# Substitutions in a minibinder against a Bacillales DinB-like protein

The surface covered by this 91-residue minibinder lay on a DinB-like domain-containing protein from Bacillales. It comprised a helical face bearing charged side chains and histidines, a neighbouring stretch of strand and loop, and a patch around a tryptophan.

Target sequence: MSTKNEIILGYGEWINFAKNLNQYEETTWLTPLGQDKWTVKEVLGHLLLWDKYIHEEVTSPILQNKTLGLSEDTDIEEFNREAGRWALSKSKDEIVSELISSRRVVLEDLQMIPEEGFTNVYKDTNANPFVLKDFIIEMTRHDNHHKKQVEAVL

Starting binder sequence: MIEELRKIVDKFEKLGYKVKRLPGDDPKTSINARIKKNDNGPMVILSAASDSDGLVYVRYGWPDENGEERMDSKDVPISEVEKFVKEVLSR

Co-folded model of the target and the binder:
């Protein structure tokens, strides 16, 4: 199996986890995860909005041969605060729907990027090097970390 | 391991390296941090979570002998991270 196909399969496993999360009660969704103050709902909102960011600033620019927007110019802390507030304003059904759709958009972009695009060295707006394969591997590990946190509360 | 890894990152920052916290970095549960010596040289990104079994995922970039940007990644035991970061940042 090619590196591209392995990456896409691994990153897509998140959908299998996400698609049934609305079966749990709202009180479960509002349960804090461990030591941090984020609830299940807020973490899930964080992950789906990061998928939208990845689409807009990474995978779409690669497909359009544009400079990547993953840079120090993004206020990461403000983005995460907005994601938390957004998530708390939504129903669990809305969040599950958005988790699935936002991940599918990124996966569809990844399918359109040719094999060599996963090992190319891109540059972001601050000239930091970026390799798509390694980034998606980290994002999948990040998903798995949060999946474990959520599962401990379910 | 997060506490130990944070101390390593802080050591590089105290030595004057450019350290940037990246999305997913959390003081108690995870590290996601980029370390550079200067703006246009080699760089290292360290990623780990509290459940990472003593391994740190390291993405690292450097210019090769022809000046072309190279990147690679591997899992590095936390006991070897400081040495590996110094090696990459000296390239």
């Amino acid at each position: 199996m090619s590196t591209k196909n392995e990456i896409i399969l691994g990153y897509g496993e998140w959908i299998n986890f996400a698609k049934n999360l609305n079966q749990y009660e709202e009180t479960t969704w509002l349960t804090p995860l461990g030591q941090d103050k984020w609830t299940v709902k807020e973490v899930l909102g964080h992950l789906l909005l990061w998928d939208k960011y990845i689409h807009e600033e990474v995978t779409s620019p690669i497909l359009q041969n544009k400079t990547l927007g993953l840079s120090e110019d993004t206020d990461i802390e403000e983005f995460n605060r907005e994601a938390g507030r957004w998530a708390l304003s939504k129903s669990k059904d809305e969040i599950v729907s958005e988790l699935i759709s936002s991940r599918r958009v990124v996966l569809e972009d990844l399918q359109m990027i040719p094999e060599e695009g996963f090992t190319n060295v891109y540059k972001d707006t601050n000239a930091n090097p970026f390799v798509l394969k390694d980034f998606i591997i980290e994002m999948t590990r990040h998903d798995n970390h949060h999946k474990k946190q959520v599962e401990a509360v379910l | 391991m997060i506490e130990e890894l944070r101390k390593i990152v802080d050591k590089f920052e105290k030595l004057g390296y450019k350290v940037k916290r990246l999305p997913g970095d959390d003081p108690k549960t995870s590290i996601n941090a980029r370390i550079k010596k200067n703006d246009n040289g080699p760089m290292v990104i360290l990623s780990a979570a509290s459940d990472s079994d003593g391994l740190v995922y390291v993405r690292y970039g450097w210019p090769d002998e022809n000046g072309e940007e190279r990147m690679d990644s591997k899992d590095v035991p936390i006991s070897e991270v400081e040495k590996f970061v110094k090696e990459v940042l000296s390239r």

The starting binder met this surface mainly with its strands. Binder S47, A49, Y57, R59, S73 and D75, together with loop residue D51, faced the target's helical stretch from D134 to K148. Binder M43, E69 and M71 gathered around target P129, while binder P23 rested against target W50 and I76.

All structures were computed, and the effect of each substitution was inferred from prediction rather than measured. Each mutant was made from and compared with the reference, meaning the best design up to that point. Below, residues belong to the binder unless marked as the target's.

1. K28F + A49L + D51N was predicted to be deleterious. In strand 3, L49 reached target R141 and H142 as well as H145, and loop residue F28 met target D36. In another loop, N51 kept the hydrogen bond to target H145 but, lacking a charge, lost the salt bridge to target K148. The added contacts did not produce a better design, and no single substitution could be blamed.

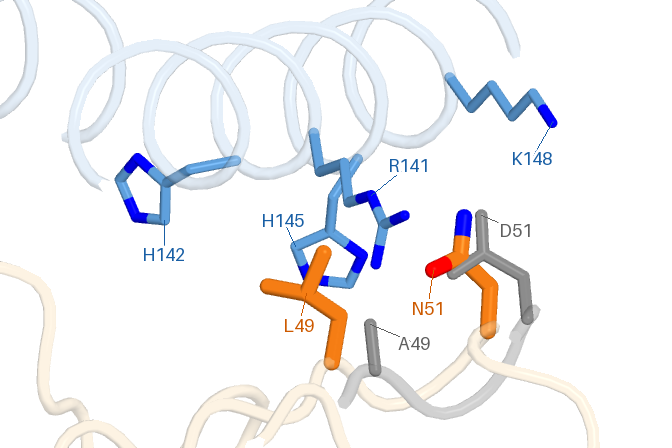
D51N and A49L beside target R141, H142, H145 and K148, with old side chains in gray, new ones in orange and target residues in blue. Here and below, any dashes link polar atoms that lie close in one sampled model; only those that persist from model to model count as bonds in the text.

2. M43Q, in strand 3, scored below the reference. Glutamine still lay against target P129, but nearby E69 lost target K123, M71 lost target F130, and S73 lost its close packing against target D134. A polar amide probably suited the cluster around the proline ring less well than the nonpolar methionine.

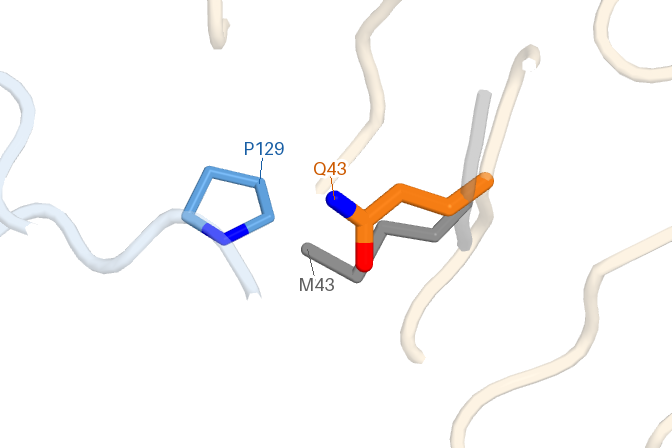
M43Q beside target P129.

3. With D72N, in strand 5, predicted affinity fell sharply. The aspartate had only grazed target D134, and the mutant could not be placed reliably on the target. So marginal a contact did not explain the size of the loss.

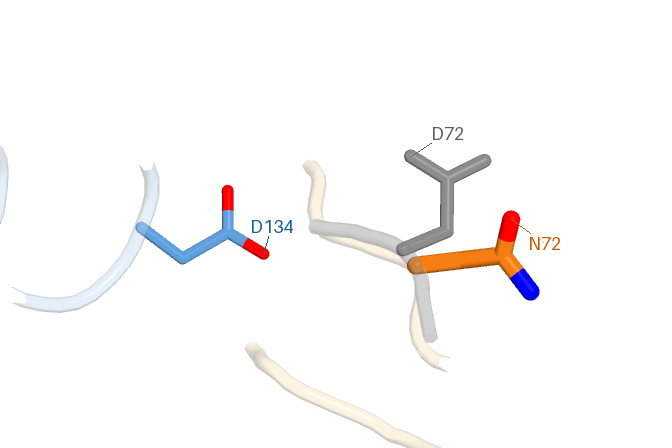
D72N beside target D134.

4. G24L was predicted to be beneficial and became the reference. The loop glycine had made only glancing contact with target H142, whereas leucine settled against target W50 and its backbone formed a hydrogen bond with target H46. D25, S47 and Y57 also gained hydrogen bonds, although some contacts were lost, including that of P23 with target W50. Covering the tryptophan ring with a nonpolar side chain plausibly helped seat the loop beside the target's histidines.

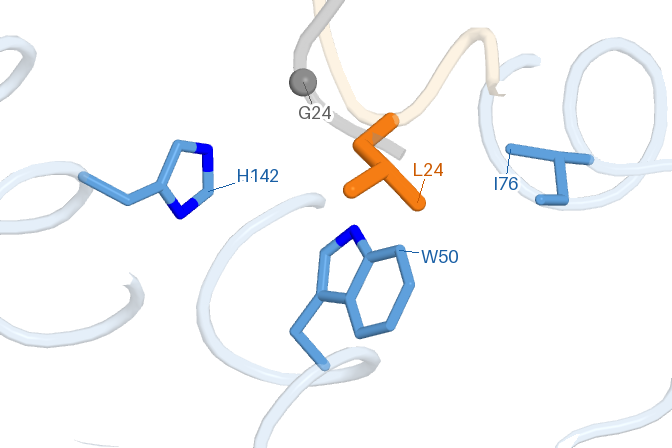
G24L with target W50, I76 and H142.

5. The modelled interface improved with A49Y + E69L, and both substitutions were carried forward. Alanine had reached only target H145, while tyrosine spread across target R141, H142 and H145 and formed a hydrogen bond with target E138. S47 and R59 lost their polar bonds to that glutamate. In strand 5, L69 kept contact with target P129 but lost target V121. An aromatic ring may have suited the histidines, and leucine the proline, but their contributions were not separated.

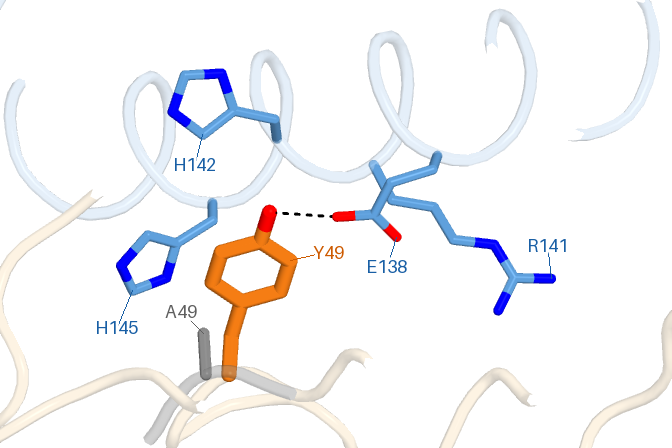
A49Y with target E138, R141, H142 and H145.

6. L22F, in strand 1, was predicted to be neutral and was not kept. Neither leucine nor phenylalanine engaged the target consistently, which suggested that the larger ring had little to act on.

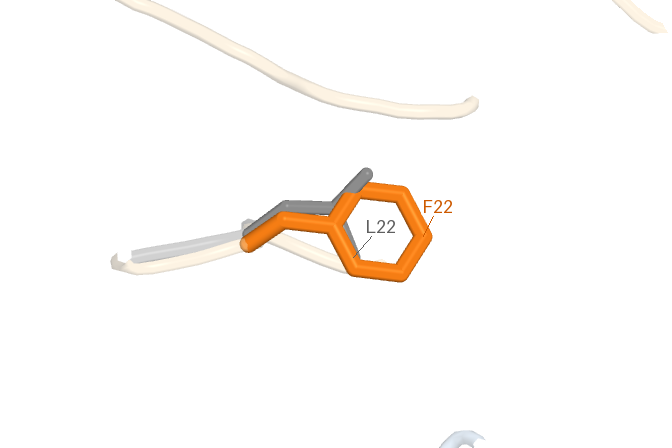
L22F, with no target residue near enough to draw.

7. S47H + Y49F + L69F scored below the reference. In strand 3, H47 added a hydrogen bond to target E138, while F49, without the hydroxyl, lost its own bond to that residue and its contact with target R141. F69 stayed against target P129, and the salt bridge from D51 to target K148 disappeared. The reduced reach of position 49 may have mattered, but so may the added bulk at 47 or 69.

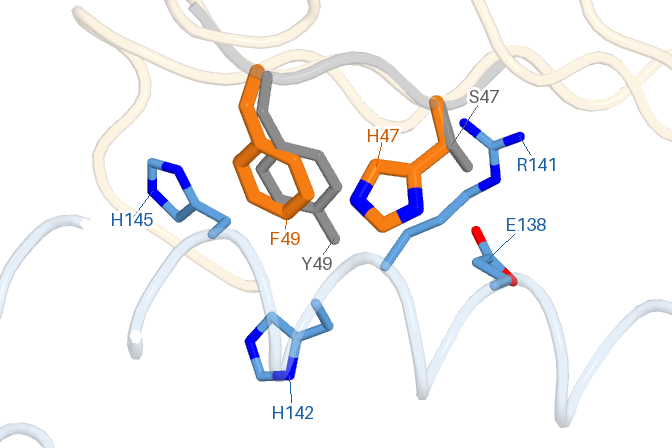
Y49F and S47H with target E138, R141, H142 and H145.

8. Y57F + L69V + M71N was predicted to be strongly deleterious. In strand 4, F57 retained the tyrosine's packing partners and added target D134, while V69 touched target V121 as well as P129. The clearest loss was in strand 5, where M71 had spanned target V121, P129, F130 and V131, and asparagine reached only the last of these. A short polar side chain on this hydrophobic patch was a likely cause, although it was not tested alone.

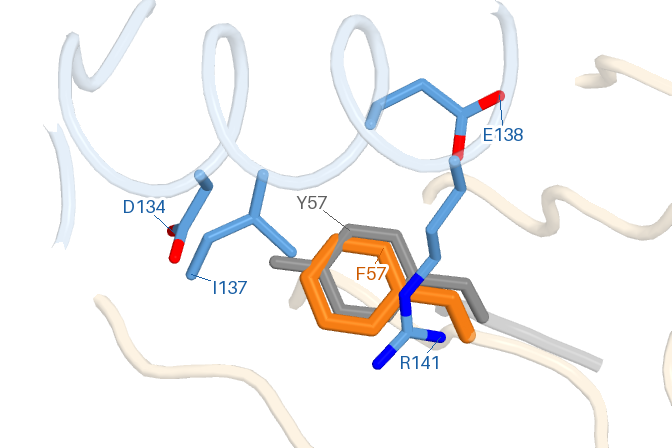
Y57F with target D134, I137, E138 and R141.

9. L24P + D75E left predicted affinity about level, and the reference stood. Proline preserved the contact with target W50 and added target M139 and H142. In strand 5, the longer E75 maintained the salt bridge to target R141. Each substitution appeared to conserve the useful chemistry, nonpolar at 24 and acidic at 75.

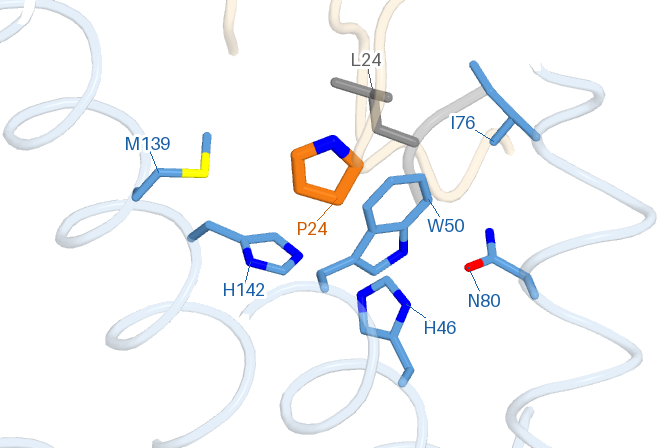
L24P with target H46, W50, I76, N80, M139 and H142.

10. I31V, in strand 2, scored about level with the reference and was set aside. Neither side chain made lasting contact with the target. R34 drew away from target N128 and S47 from target E138, at no evident cost.

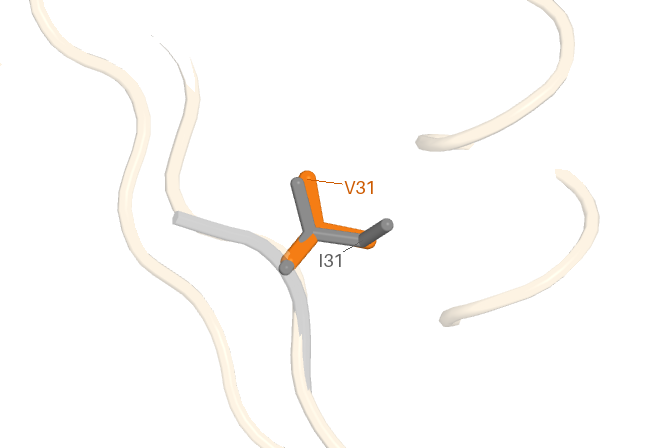
I31V, with no target residue within drawing distance.

11. With R59H, in strand 4, the modelled interface deteriorated. Arginine had lain across target D134 and E138, whereas histidine reached only the aspartate. S47 and Y57 gained hydrogen bonds to these acids, but Y57 no longer rested on target E138, and K36 lost its bond to target N128. The acidic pair probably favored a long, positive side chain over a shorter, mostly uncharged ring.

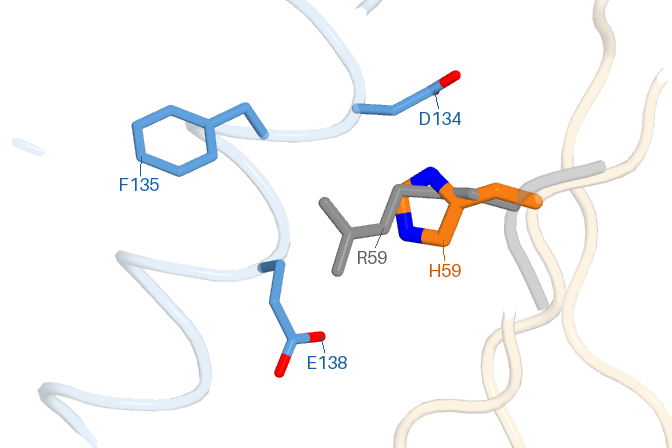
R59H with target D134, F135 and E138.

12. D51L + R59N scored far below the reference. L51 gave up both the hydrogen bond to target H145 and the salt bridge to target K148. Like histidine before it, N59 kept target D134 but lost target E138, and Y49 also lost its hydrogen bond to that glutamate. The result was consistent with a need for arginine at 59, with the lost contacts at 51 possibly adding to the damage.

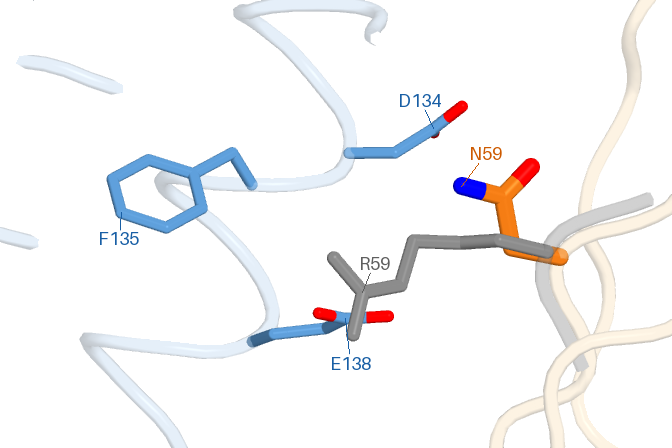
R59N with target D134, F135 and E138.

13. L24I was predicted to be neutral, so leucine stayed. Isoleucine leaned on target W50 just as leucine had. Together with the proline mutant, this suggested that nonpolar contact mattered more here than exact side-chain shape.

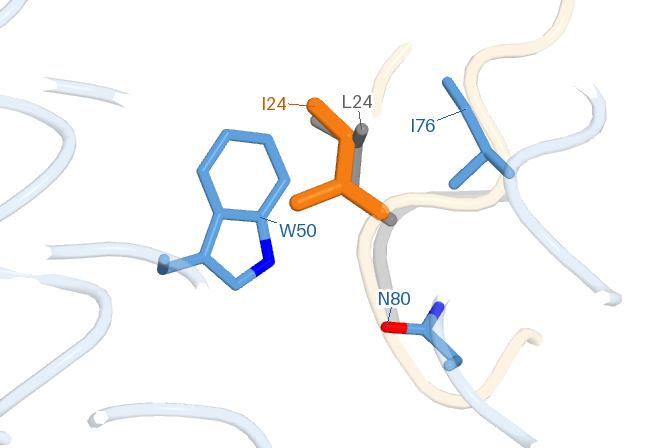
L24I with target W50, I76 and N80.

14. Predicted affinity changed little with the loop pair S50L + D51F, which was not adopted. Position 50 remained at the fringe of target H145. F51 traded the aspartate's hydrogen bond and salt bridge for contact along target N144, H145 and K148. Elsewhere, residues 22 to 24 gained contacts while D25 lost its bonds to target H142 and H146. A charge at 51 thus seemed dispensable, perhaps because packing could compensate.

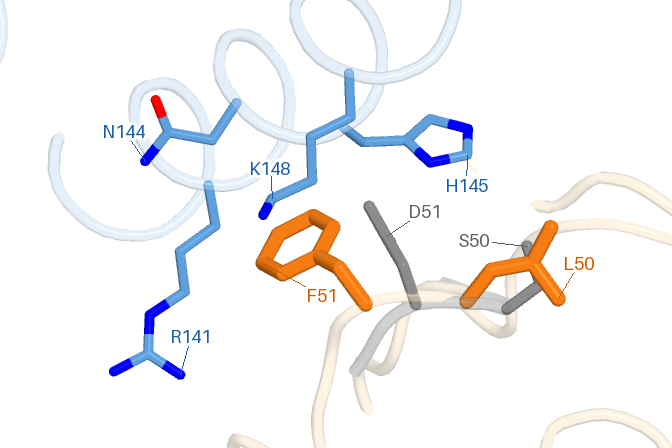
D51F and S50L with target R141, N144, H145 and K148.

15. K28E + K36R + R70E scored on a par with the reference, which was retained. Reversing the charge at loop position 28 created a salt bridge to target K37. In strand 2, R36 lost the hydrogen bond that lysine had made to target N128, and position 70 in strand 5 stayed out of the interface. The gain and the loss may have cancelled, or both may have been small.

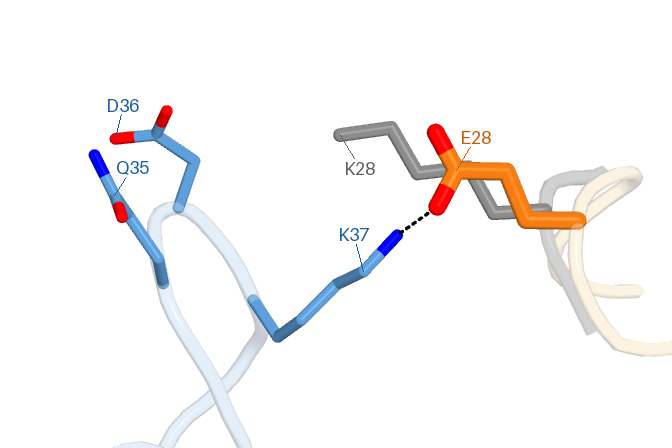
K28E with target Q35, D36 and K37.

16. For N32K + S50M + R70F, predicted affinity fell. In strand 2, K32 formed a salt bridge with target E138, which asparagine had only brushed, while neither M50 nor F70 held a target contact. Meanwhile, L24 lost target W50 and D25 lost its hydrogen bond to target H142. Disturbance of that loop may have outweighed the new charge pair, though the substitution responsible was unclear.

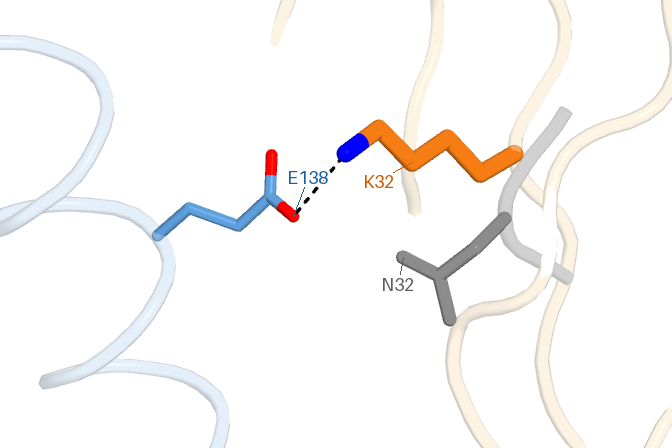
N32K beside target E138.

17. L22F + P42L + S73A scored above the reference and replaced it. In strand 5, A73 remained against target D134 without the serine's hydrogen bond. F22 only skimmed target I76, and loop residue L42 had no regular partner on the target. The L24 backbone took over hydrogen bonds to target H142 and H146 from D25, which bonded to target H145 instead, and Y49 lost its bond to target E138. Since L22F alone had been neutral, the gain presumably involved P42L, S73A or the combination. Their direct contacts did not explain it.

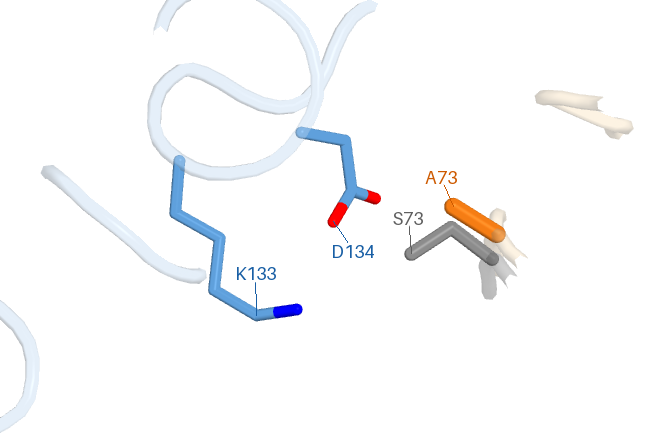
S73A with target K133 and D134.

18. T29N left the modelled interface about as good as before and was not carried forward. The loop threonine's hydrogen bond to target K37 gave way to faint contact with target H145 and Q149, while D51 gained contact with target K148. The threonine's bond therefore appeared replaceable.

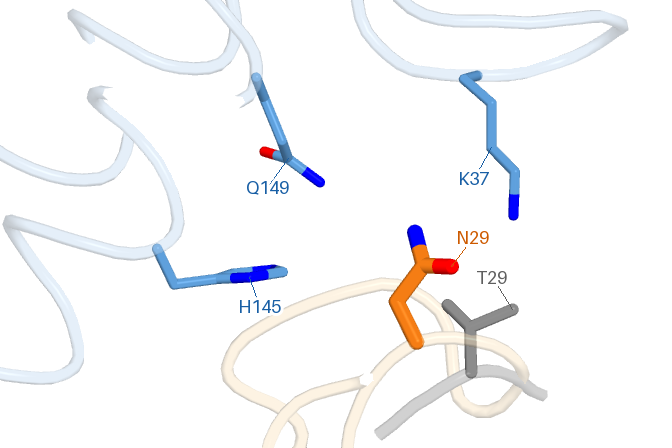
T29N with target K37, H145 and Q149.

The best design overall was mutant 17, which carried L22F + G24L + P42L + A49Y + E69L + S73A. It scored far above the starting binder, and its interface was predicted with confidence.

Final binder sequence: MIEELRKIVDKFEKLGYKVKRFPLDDPKTSINARIKKNDNGLMVILSAYSDSDGLVYVRYGWPDENGELRMDAKDVPISEVEKFVKEVLSR

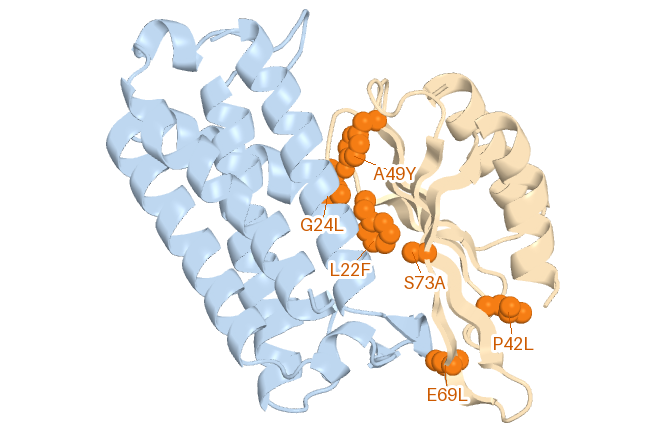
The whole final complex, with the target in pale blue, the binder in pale orange and side chains that differ from the start as orange spheres.

Against this target, the predictions favored a nonpolar side chain at binder position 24 to cover target W50, in a loop whose backbone could bond to target H46, H142 and H146. Leucine gave the only gain traced to a single substitution, and isoleucine or proline appeared to serve about as well. Along the target's helical face, the favored arrangement placed tyrosine at 49 against target H142 and H145, and arginine at 59 across target D134 and E138. It also retained Y57 over target I137 and an acid at 75 opposite target R141. Around target P129, the predictions favored nonpolar side chains, with methionine at 43 and, on evidence from combined substitutions, leucine at 69 and methionine at 71.

The predictions argued against shortening R59, placing polar amides at 43 or 71, and changing D72 to asparagine, despite its slight contact with the target. Position 51 accommodated aspartate or phenylalanine beside target H145, whereas asparagine and leucine appeared only in combinations that scored below the reference. New salt bridges from positions 28 and 32 brought no net predicted gain in mutants that also gave up existing contacts.